# Binding of a nanobody to a Microviridae nonstructural protein: effects of side-chain replacements

An isoleucine on a strand of the target lay at the heart of the site studied here, with four of the binder's side chains packed against it in the starting model. The target was a nonstructural protein from an unclassified member of the Microviridae, a family of small single-stranded DNA viruses that infect bacteria. The binder was a nanobody, a single antibody domain that contacts its target mainly through three loops, CDR1 to CDR3. Both chains are numbered sequentially from their first residue, not by an antibody scheme.

Target sequence: MKIKIYATKDTVIGAYMKPFYMHNDMEAQRSFALAMQDENSENRKIAKDLQLYRIGEFDDETGEIKPDCEYLAKGSDYIKSEKGE

Starting binder sequence: QVQLVESGGGLVQAGGSLRLSCAASGYTDGIVLVGWFRQAPGKEREGVAAMFEVDDRTLYADSVKGRFTISRDKGKNTVYLQMDSLKPEDTATYYCAALYFDRGGKPSAQWGQGTQVTVSS

Structure prediction before any mutation:
């Protein structure tokens, strides 16, 4: 079993928001994109200041708990030209 | 940096119980998850259980489900592994490890030094 851990960084505050976990980067990016596109959310207004990172992984078969710090996306990548790219 | 110290290991008869403790000290504010791992002689290290700080979600290896329980005391910065119905194949050195954000905001991992669990038949 392999779980990857992700967090959204608020670049204005300089801090990571609550971590979450997914099986792969694509799932995390999809979840992040949906959060950016949610019209009922403050995320859309601050999307340019939010960044998605993979921060680590846990794998019980290999016995690994591995830190990582890989930038994956910024919030504005998912809200520009939502209707007319 | 986080420091992790395991305790509670020892010799126990099959069918018995032990509780392991993983005490965290130093910069503990950034802990993301704490996991238990084990390594028997001649075998590769494997994950046993993990607990996420944010929501206390737990994960267990199939070989220990229903017998082991991970828990924590947030006030003492301590994570526990309650091991019930122990079997000789549970004999191993048990390690705790943490994924955490260090003081500079960088993801990091720290491992404890291990505690021996021996289950005799």
């Amino acid at each position: 079993m392999k779980i990857k851990i992700y967090a959204t960084k608020d670049t204005v505050i300089g801090a990571y928001m609550k971590p979450f976990y997914m099986h792969n980067d694509m799932e995390a990016q999809r979840s992040f994109a949906l959060a950016m596109q949610d019209e009922n959310s403050e995320n859309r207004k601050i999307a340019k200041d939010l960044q998605l990172y993979r921060i680590g992984e846990f794998d019980d078969e290999t016995g690994e708990i591995k830190p990582d710090c890989e930038y994956l996306a910024k919030g504005s990548d998912y809200i520009k030209s939502e209707k007319g790219e | 940096q986080v420091q992790l110290v395991e305790s509670g290991g020892g010799l126990v008869q099959a069918g018995g119980s032990l509780r392991l403790s993983c005490a965290a000290s130093g910069y503990t504010d950034g802990i993301v998850l704490v996991g238990w791992f084990r390594q028997a002689p001649g075998k590769e290290r494997e994950g046993v259980a993990a607990m996420f700080e944010v929501d206390d979600r737990t994960l267990y290896a199939d070989s220990v489900k229903g017998r082991f329980t991970i828990s924590r005391d947030k006030g003492k910065n301590t994570v526990y592994l309650q091991m019930d119905s122990l079997k000789p194949e549970d004999t191993a050195t048990y390690y705790c490890a943490a994924l955490y954000f260090d003081r500079g905001g960088k993801p990091s991992a720290q491992w404890g030094q291990g505690t021996q669990v021996t289950v005799s038949s």

That isoleucine was Ile65. In the starting model, the binder's Leu33, Phe37, Leu99 and Trp111 packed against it. Around it lay other largely apolar target surface, including Ile5, Ile55, Phe58 and Pro67, with Tyr16 and Tyr21 adding aromatic rings. The structures were computed, and changes in binding were likewise predicted, not measured. Each variant was compared with the reference, meaning the best design up to that point.

## 1. Arg57→Phe

With Arg57→Phe in place, the binder was predicted to outperform the reference. Arg57, in CDR2, had packed against the target's Tyr21 and formed a hydrogen bond to it. Phe57 gave up the hydrogen bond but kept the packing. An uncharged aromatic ring probably suited the tyrosine ring better than a charged chain did. Phe57 was carried forward into the new reference.

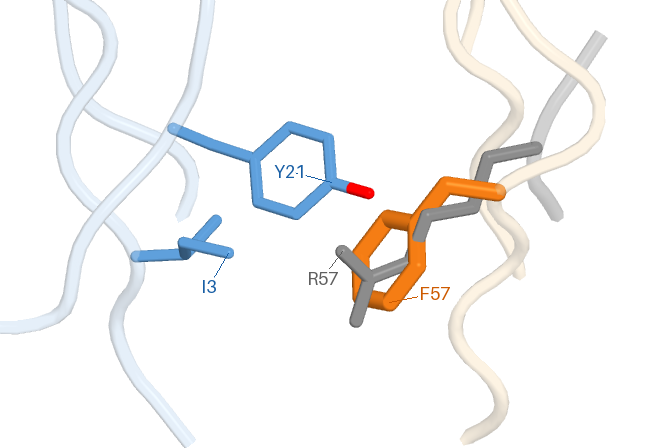
The close-up shows Arg57→Phe, with the old side chain in gray, the new one in orange, and the target's Ile3 and Tyr21 in blue. Each close-up shows one of several predicted models, with close polar atoms joined by dashes; the text follows the consensus of the predictions, so the two can differ.

## 2. Val32→Met and Pro107→Lys

Carrying Val32→Met and Pro107→Lys, the binder was predicted to attach to the target far less firmly. In the reference, Val32 in CDR1 packed against the target's Pro19 and Ile55, while Pro107 in CDR3 met Ile55, Asp68 and Cys69. The model of the variant was too uncertain to show what replaced those contacts. A long, charged lysine may have been a poor substitute for compact, apolar proline, but the two effects could not be separated. The reference was unchanged.

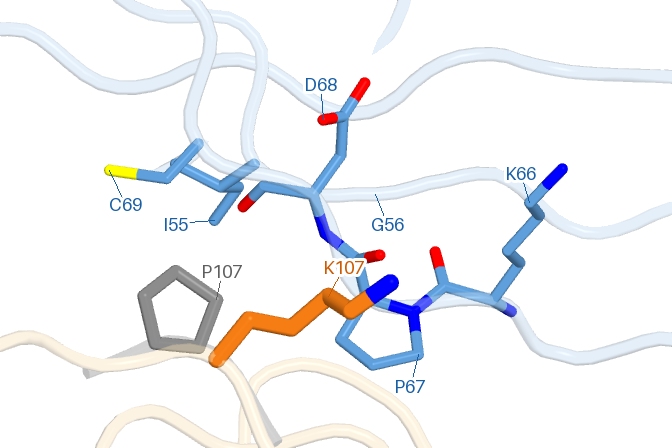
The close-up shows Pro107→Lys, with the variant laid onto the earlier design's pose, near the target's Ile55, Gly56, Lys66, Pro67, Asp68 and Cys69.

## 3. Phe57→Met and Gly105→Val

Against the target, the form with Phe57→Met and Gly105→Val was predicted to perform far worse than the reference. Met57 still packed against Tyr21, but without an aromatic ring. Gly105, in CDR3, had only grazed Tyr16, and Val105 made no lasting contact. Elsewhere, the binder's Asp55 gained packing on Tyr21, Pro107 on Pro67 and Ala109 on Ile65. Against this, Leu33 and Trp111 lost Ile65, and Phe37 lost Glu64. The weakened grip on Ile65 may have contributed, though neither replacement could be singled out. The reference stood.

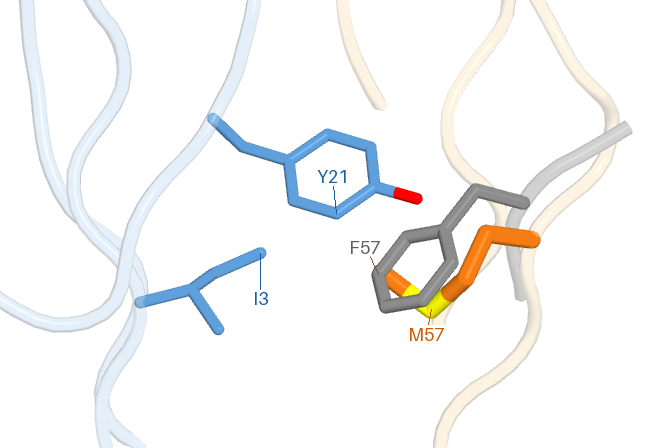
The close-up shows Phe57→Met beside the target's Ile3 and Tyr21.

## 4. Phe52→Leu and Phe101→Ile

The combined effect of Phe52→Leu and Phe101→Ile on binding was predicted to be roughly neutral. Phe52, in CDR2, had packed against the target's Ile5 and Tyr21, and Leu52 kept only Tyr21. Phe101, in CDR3, had packed against Tyr16 and Ile55, and Ile101 kept only Tyr16. The binder's Ala97 gained packing on Ile65. Both positions remained apolar, which may explain why so little changed overall. Neither replacement was carried forward.

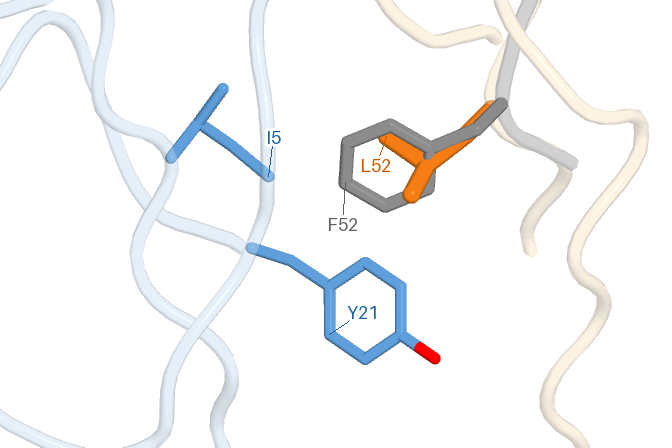
The close-up shows Phe52→Leu beside the target's Ile5 and Tyr21.

## 5. Leu33→Met and Leu59→Phe

Together, Leu33→Met and Leu59→Phe were predicted to improve binding. Leu33, in CDR1, had packed against the target's Ile5 and Ile65, and Met33 held both while adding Phe58. Leu59, in CDR2, had packed against Met1 and Ile3, and Phe59 held both while adding Tyr21. The wider apolar contact was a plausible reason for the gain, but the pair did not show how much each replacement contributed. Both were carried forward.

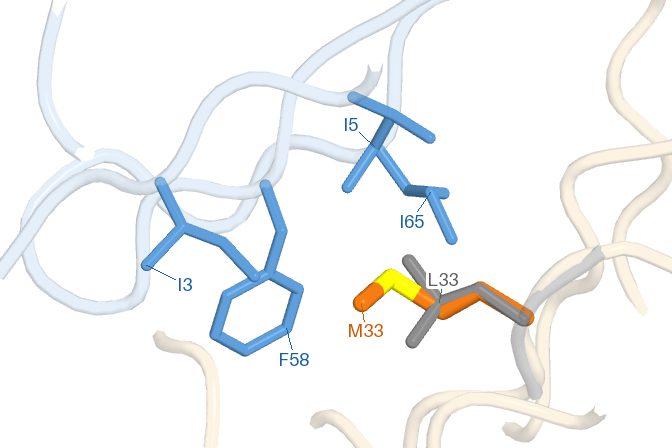
The close-up shows Leu33→Met beside the target's Ile3, Ile5, Phe58 and Ile65.

## 6. Val54→Leu and Leu99→Met

With Val54→Leu and Leu99→Met in place, the binder was predicted to fall far short of the reference. Val54, in CDR2, had packed against the target's Lys18. Leu99, in CDR3, had reached Ile5, Gly56, Ile65 and Pro67. No reliable placement emerged for the variant, so its contacts could not explain the result. Both replacements were conservative, apolar for apolar, and the pair alone did not show which was responsible. The reference was kept.

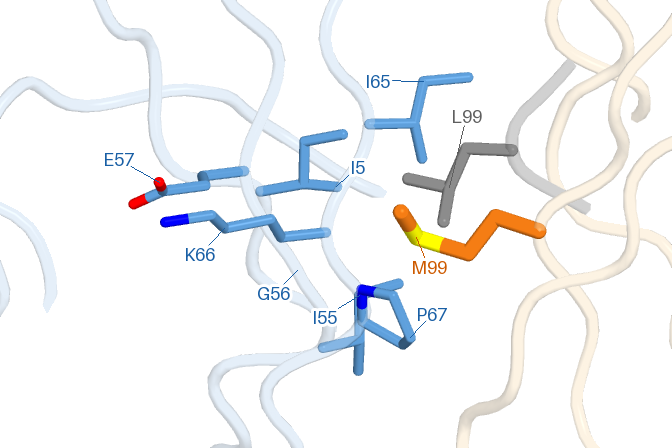
The close-up shows Leu99→Met near the target's Ile5, Ile55, Gly56, Glu57, Ile65, Lys66 and Pro67.

## 7. Leu99→Met

Carrying Leu99→Met alone, the binder was predicted to attach to the target far less firmly. Leu99 packed against Ile5, Gly56, Ile65 and Pro67 in the reference, and the variant again had no dependable modelled pose. This single replacement was therefore enough to produce a large predicted loss, while the effect of Val54→Leu remained unknown. Methionine's longer, unbranched chain may have filled the space among these residues less well than leucine. Leu99 was retained.

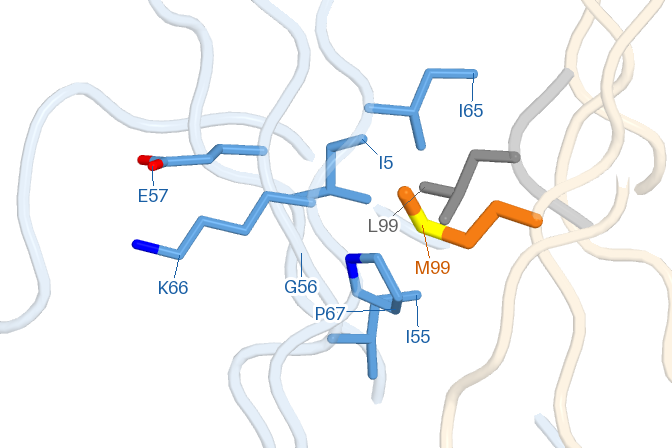
The close-up shows Leu99→Met as a single replacement, near the target's Ile5, Ile55, Gly56, Glu57, Ile65, Lys66 and Pro67.

## 8. Gly35→Leu and Phe52→Ser

Against the target, the form with Gly35→Leu and Phe52→Ser was predicted to perform far worse than the reference. Gly35, in CDR1, had made no lasting contact with the target. Phe52 had packed against Ile5, Pro19, Phe20 and Tyr21. The variant's pose was too uncertain to interpret. Small, polar serine could not have replaced the broad apolar surface of phenylalanine, a likely part of the loss, though Leu35 may also have contributed. The reference did not change.

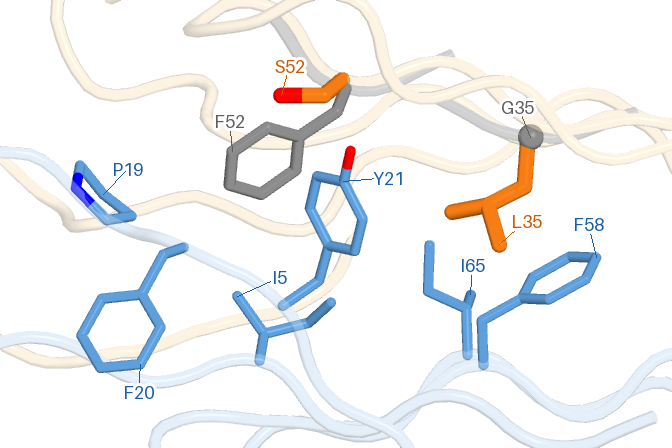
The close-up shows Gly35→Leu and Phe52→Ser, with the variant laid onto the earlier design's pose, near the target's Ile5, Pro19, Phe20, Tyr21, Phe58 and Ile65.

## 9. Phe57→Tyr and Phe101→Leu

The combined effect of Phe57→Tyr and Phe101→Leu on binding was predicted to be strongly detrimental. Even so, Tyr57 still packed against the target's Tyr21, and Leu101 still packed against Tyr16 and Ile55. The binder's Pro107 gained Pro67, while Val32 lost Ile55. These modest shifts did not account for so large a drop, and the two replacements could not be judged separately. Phe57 and Phe101 stayed in the reference.

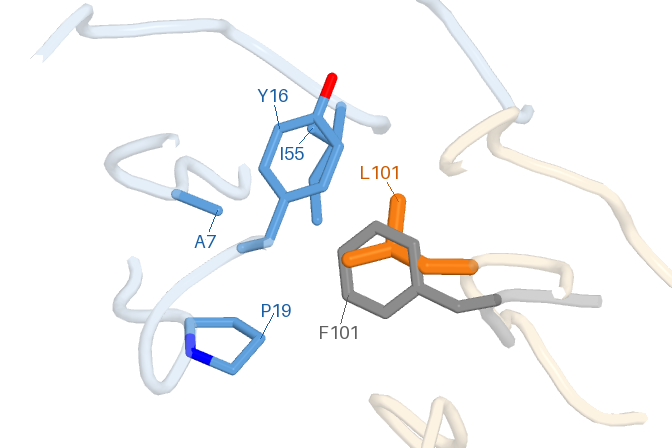
The close-up shows Phe101→Leu beside the target's Ala7, Tyr16, Pro19 and Ile55.

## 10. Phe59→Trp

Phe59→Trp was predicted to weaken binding greatly. Phe59 had packed against the target's Met1, Ile3 and Tyr21. Trp59 left all three, packing instead against Phe58, Asp60, Thr62 and Gly63, with a side-chain hydrogen bond to the backbone of Asp60. New hydrogen bonds also ran from the backbone of the binder's Gly47 to that of Thr62, and from the backbone of Gly105 to Tyr16. In exchange, Met33 lost Ile5, Phe37 lost Phe58, and Arg45 lost its hydrogen bond to the backbone of Gly63. The larger side chain probably did not fit where phenylalanine had, and the added hydrogen bonds did not make up for the disruption. Phe59 was retained.

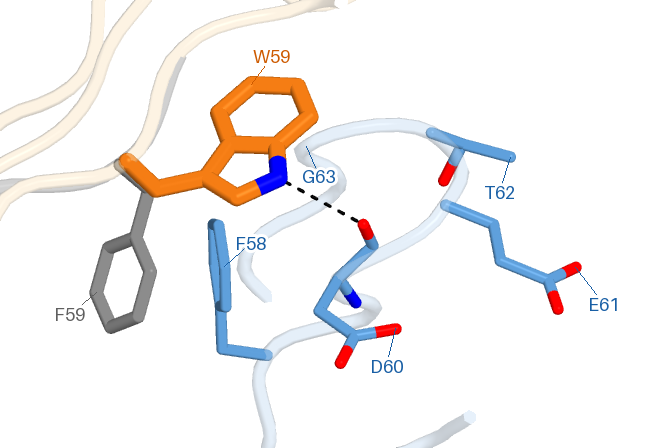
The close-up shows Phe59→Trp, with the old binder laid onto the new pose, beside the target's Phe58, Asp60, Glu61, Thr62 and Gly63.

## 11. Ala50→Tyr and Val54→Thr

With Ala50→Tyr and Val54→Thr in place, the binder was predicted to perform far below the reference. Ala50, in CDR2, had packed against the target's Phe58, and Val54 against Lys18. The variant's contacts could not be modelled with confidence. Tyrosine is much larger than alanine and may have crowded the surface at Phe58, but the contribution of Thr54 was not isolated. Neither replacement was kept.

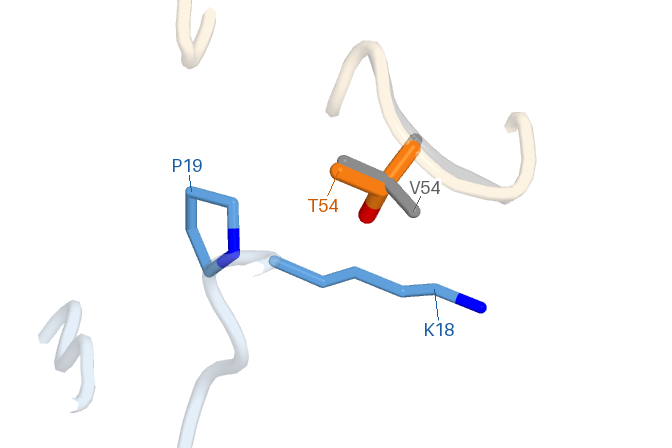
The close-up shows Val54→Thr, with the variant laid onto the earlier design's pose, near the target's Lys18 and Pro19.

## 12. Asp55→Tyr

Carrying Asp55→Tyr, the binder was predicted to attach to the target much less firmly. Asp55, in CDR2, had only brushed against the target's Tyr21, so the loss of its own contact did not explain the size of the effect. The variant had no trustworthy pose to clarify matters. The much bulkier side chain may have disturbed its surroundings. Asp55 remained in the reference.

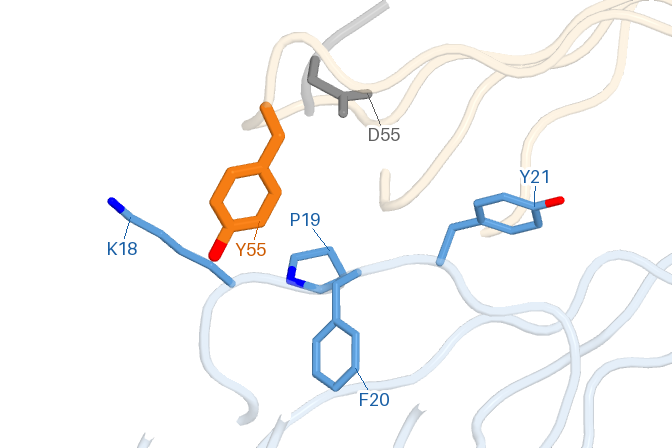
The close-up shows Asp55→Tyr near the target's Lys18, Pro19, Phe20 and Tyr21.

## 13. Ala109→Gly

Against the target, the Ala109→Gly form was predicted to perform far worse than the reference. Ala109, in CDR3, had packed against the target's Pro67. Glycine has no side chain to offer that proline and also makes the backbone more flexible, either of which may have hurt. The modelled pose was too uncertain to say more. Ala109 was retained.

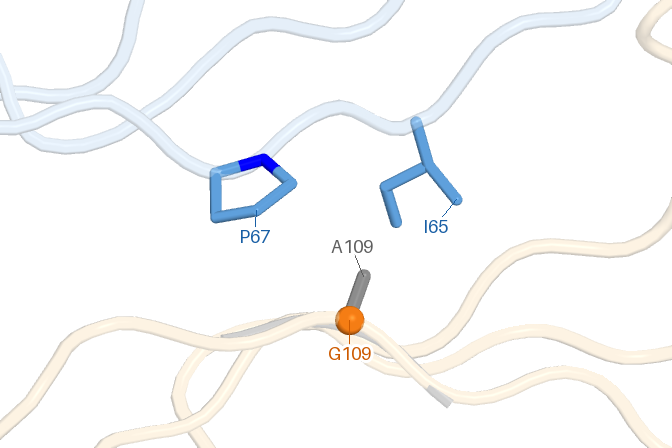
The close-up shows Ala109→Gly, with the variant laid onto the earlier design's pose, near the target's Ile65 and Pro67.

## 14. Phe59→Leu and Phe101→Tyr

The combined effect of Phe59→Leu and Phe101→Tyr on binding was predicted to be severely detrimental. Leu59, a return to the starting residue, kept Met1 and Ile3 and gained Phe58, but lost Tyr21. Tyr101 held the same target residues as Phe101, Tyr16 and Ile55. The binder's Asp55 gained a hydrogen bond to Tyr21. Losing the aromatic ring at position 59 may have mattered, but the pairing left this unproven. The reference was unchanged.

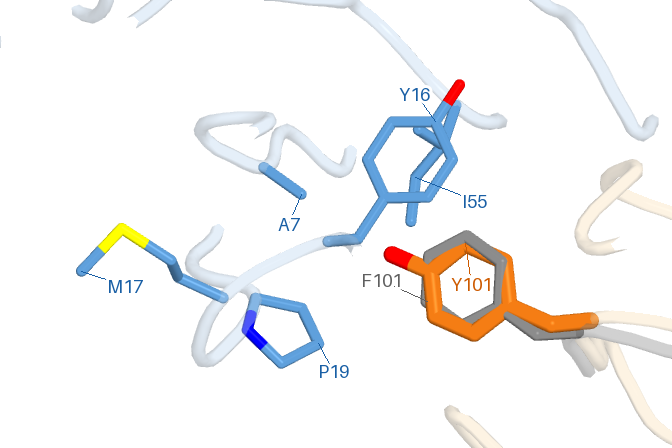
The close-up shows Phe101→Tyr beside the target's Ala7, Tyr16, Met17, Pro19 and Ile55.

## 15. Gly35→His and Pro107→Ala

Together, Gly35→His and Pro107→Ala were predicted to weaken binding greatly. Gly35 had made no lasting contact, whereas Pro107 had packed against the target's Ile55, Asp68 and Cys69. The variant yielded no clear pose. Alanine offers less apolar surface than proline, a possible cause, but a bulkier residue at position 35 could equally have been to blame. Both original residues were kept.

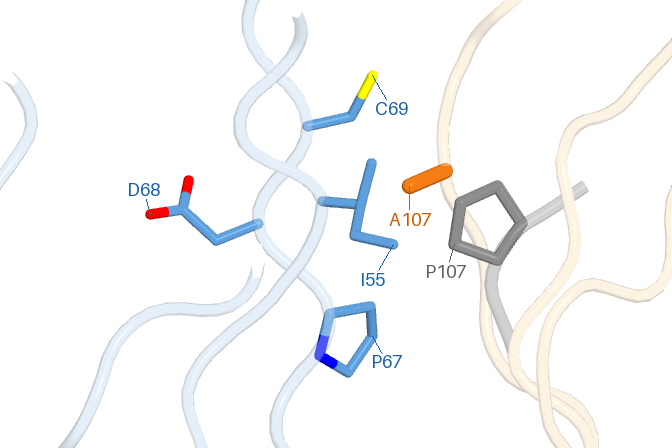
The close-up shows Pro107→Ala near the target's Ile55, Pro67, Asp68 and Cys69.

## 16. Val32→Ile and Phe101→Trp

With Val32→Ile and Phe101→Trp in place, the binder was predicted to outperform the reference. Ile32 kept the target's Pro19 but lost Ile55. Trp101 kept Tyr16 and Ile55 and added Ala7 and Pro19. Elsewhere in the binder, Phe59 gained Asp60 and Pro107 gained Pro67. The larger aromatic surface of tryptophan was a plausible source of the gain, although the share due to Ile32 was not determined. Both replacements were carried forward.

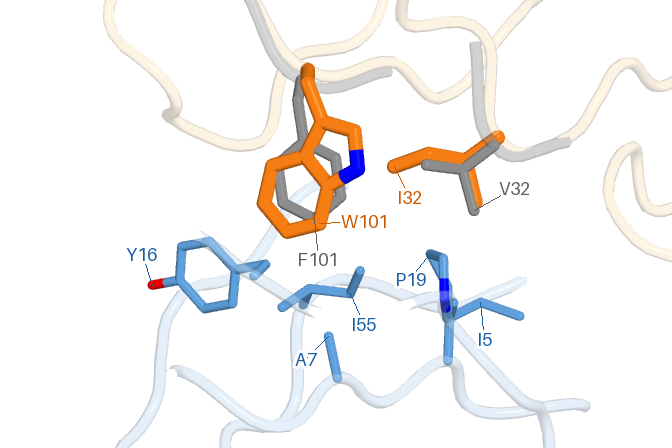
The close-up shows Val32→Ile and Phe101→Trp beside the target's Ile5, Ala7, Tyr16, Pro19 and Ile55.

## 17. Phe59→Asn and Ser108→Thr

Carrying Phe59→Asn and Ser108→Thr, the binder was predicted to attach to the target far less firmly. Phe59 had packed against Met1, Ile3, Phe58 and Asp60, and Asn59 kept only Ile3. Position 108, in CDR3, merely skimmed Pro67 both before and after. The binder's Leu99 also lost Gly56, and Pro107 lost Asp68. Small, polar asparagine was probably a poor match for this mostly apolar patch, though Thr108 was not tested alone. The reference stood.

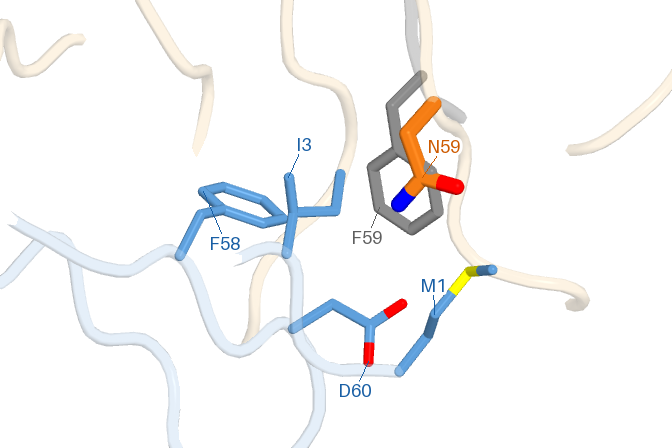
The close-up shows Phe59→Asn beside the target's Met1, Ile3, Phe58 and Asp60.

## 18. Met33→Trp

Against the target, the Met33→Trp form was predicted to perform far worse than the reference. Met33 had packed against Ile5, Phe58 and Ile65, and Trp33 lost Ile5. Neighboring binder residues lost ground too: Phe37 no longer met Glu64, Ala50 no longer met Phe58, and Phe52 no longer met Pro19. The bulk of tryptophan probably pushed these side chains out of place. Met33 was retained.

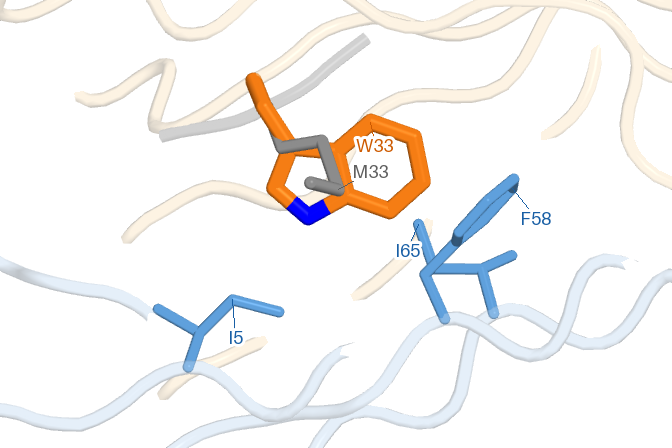
The close-up shows Met33→Trp beside the target's Ile5, Phe58 and Ile65.

## The best design

The best design combined Val32→Ile, Leu33→Met, Arg57→Phe, Leu59→Phe and Phe101→Trp. It was predicted to bind far better than the starting binder, and its interface was modelled with confidence.

Best binder sequence: QVQLVESGGGLVQAGGSLRLSCAASGYTDGIIMVGWFRQAPGKEREGVAAMFEVDDFTFYADSVKGRFTISRDKGKNTVYLQMDSLKPEDTATYYCAALYWDRGGKPSAQWGQGTQVTVSS

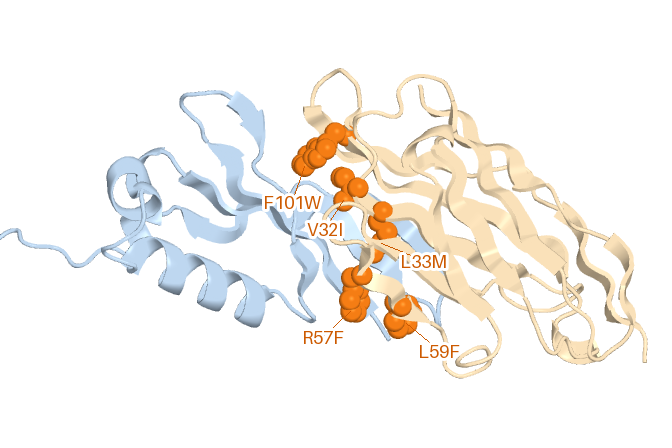
The whole complex shows the target in pale blue and the binder in pale orange, with the side chains that differ from the start as orange spheres.

## What this target wants from a binder

The predictions favored a closely fitted, largely apolar interface centered on Ile65. Leu99 was the clearest requirement there, since even methionine alone brought a large predicted loss. Position 33 favored a slender apolar chain: methionine was part of an improving pair, while tryptophan alone was strongly unfavorable.

Aromatic residues suited the surrounding surface, provided their size fitted. At position 57, facing Tyr21, phenylalanine alone improved on arginine, while methionine and tyrosine appeared only in losing pairs. At position 59, near Met1 and Ile3, phenylalanine was favored. Tryptophan failed there by itself, and leucine and asparagine failed in pairs. At position 101, near Tyr16 and Ile55, tryptophan was favored alongside Ile32, and isoleucine was tolerated alongside Leu52. Position 52 seemed to need an apolar side chain, as leucine passed in that neutral pair and serine fell in a losing one.

Some positions called for restraint. The predictions favored keeping Ala109 and Asp55, because glycine and tyrosine, respectively, were each harmful alone. They also argued for caution at Gly35, Ala50 and Pro107, where every replacement tried belonged to a losing pair and the blame remained shared. Phe37, Arg45, Gly47 and Trp111 supplied framework contacts but were never varied, so their importance was inferred from the models alone.

Overall, the predictions favored filling apolar surface without overcrowding it, and avoiding polar or charged replacements where a side chain met that surface. Extra hydrogen bonds or retained contacts did not guarantee a better prediction, as the variants with Trp59 and with Tyr57 plus Leu101 showed.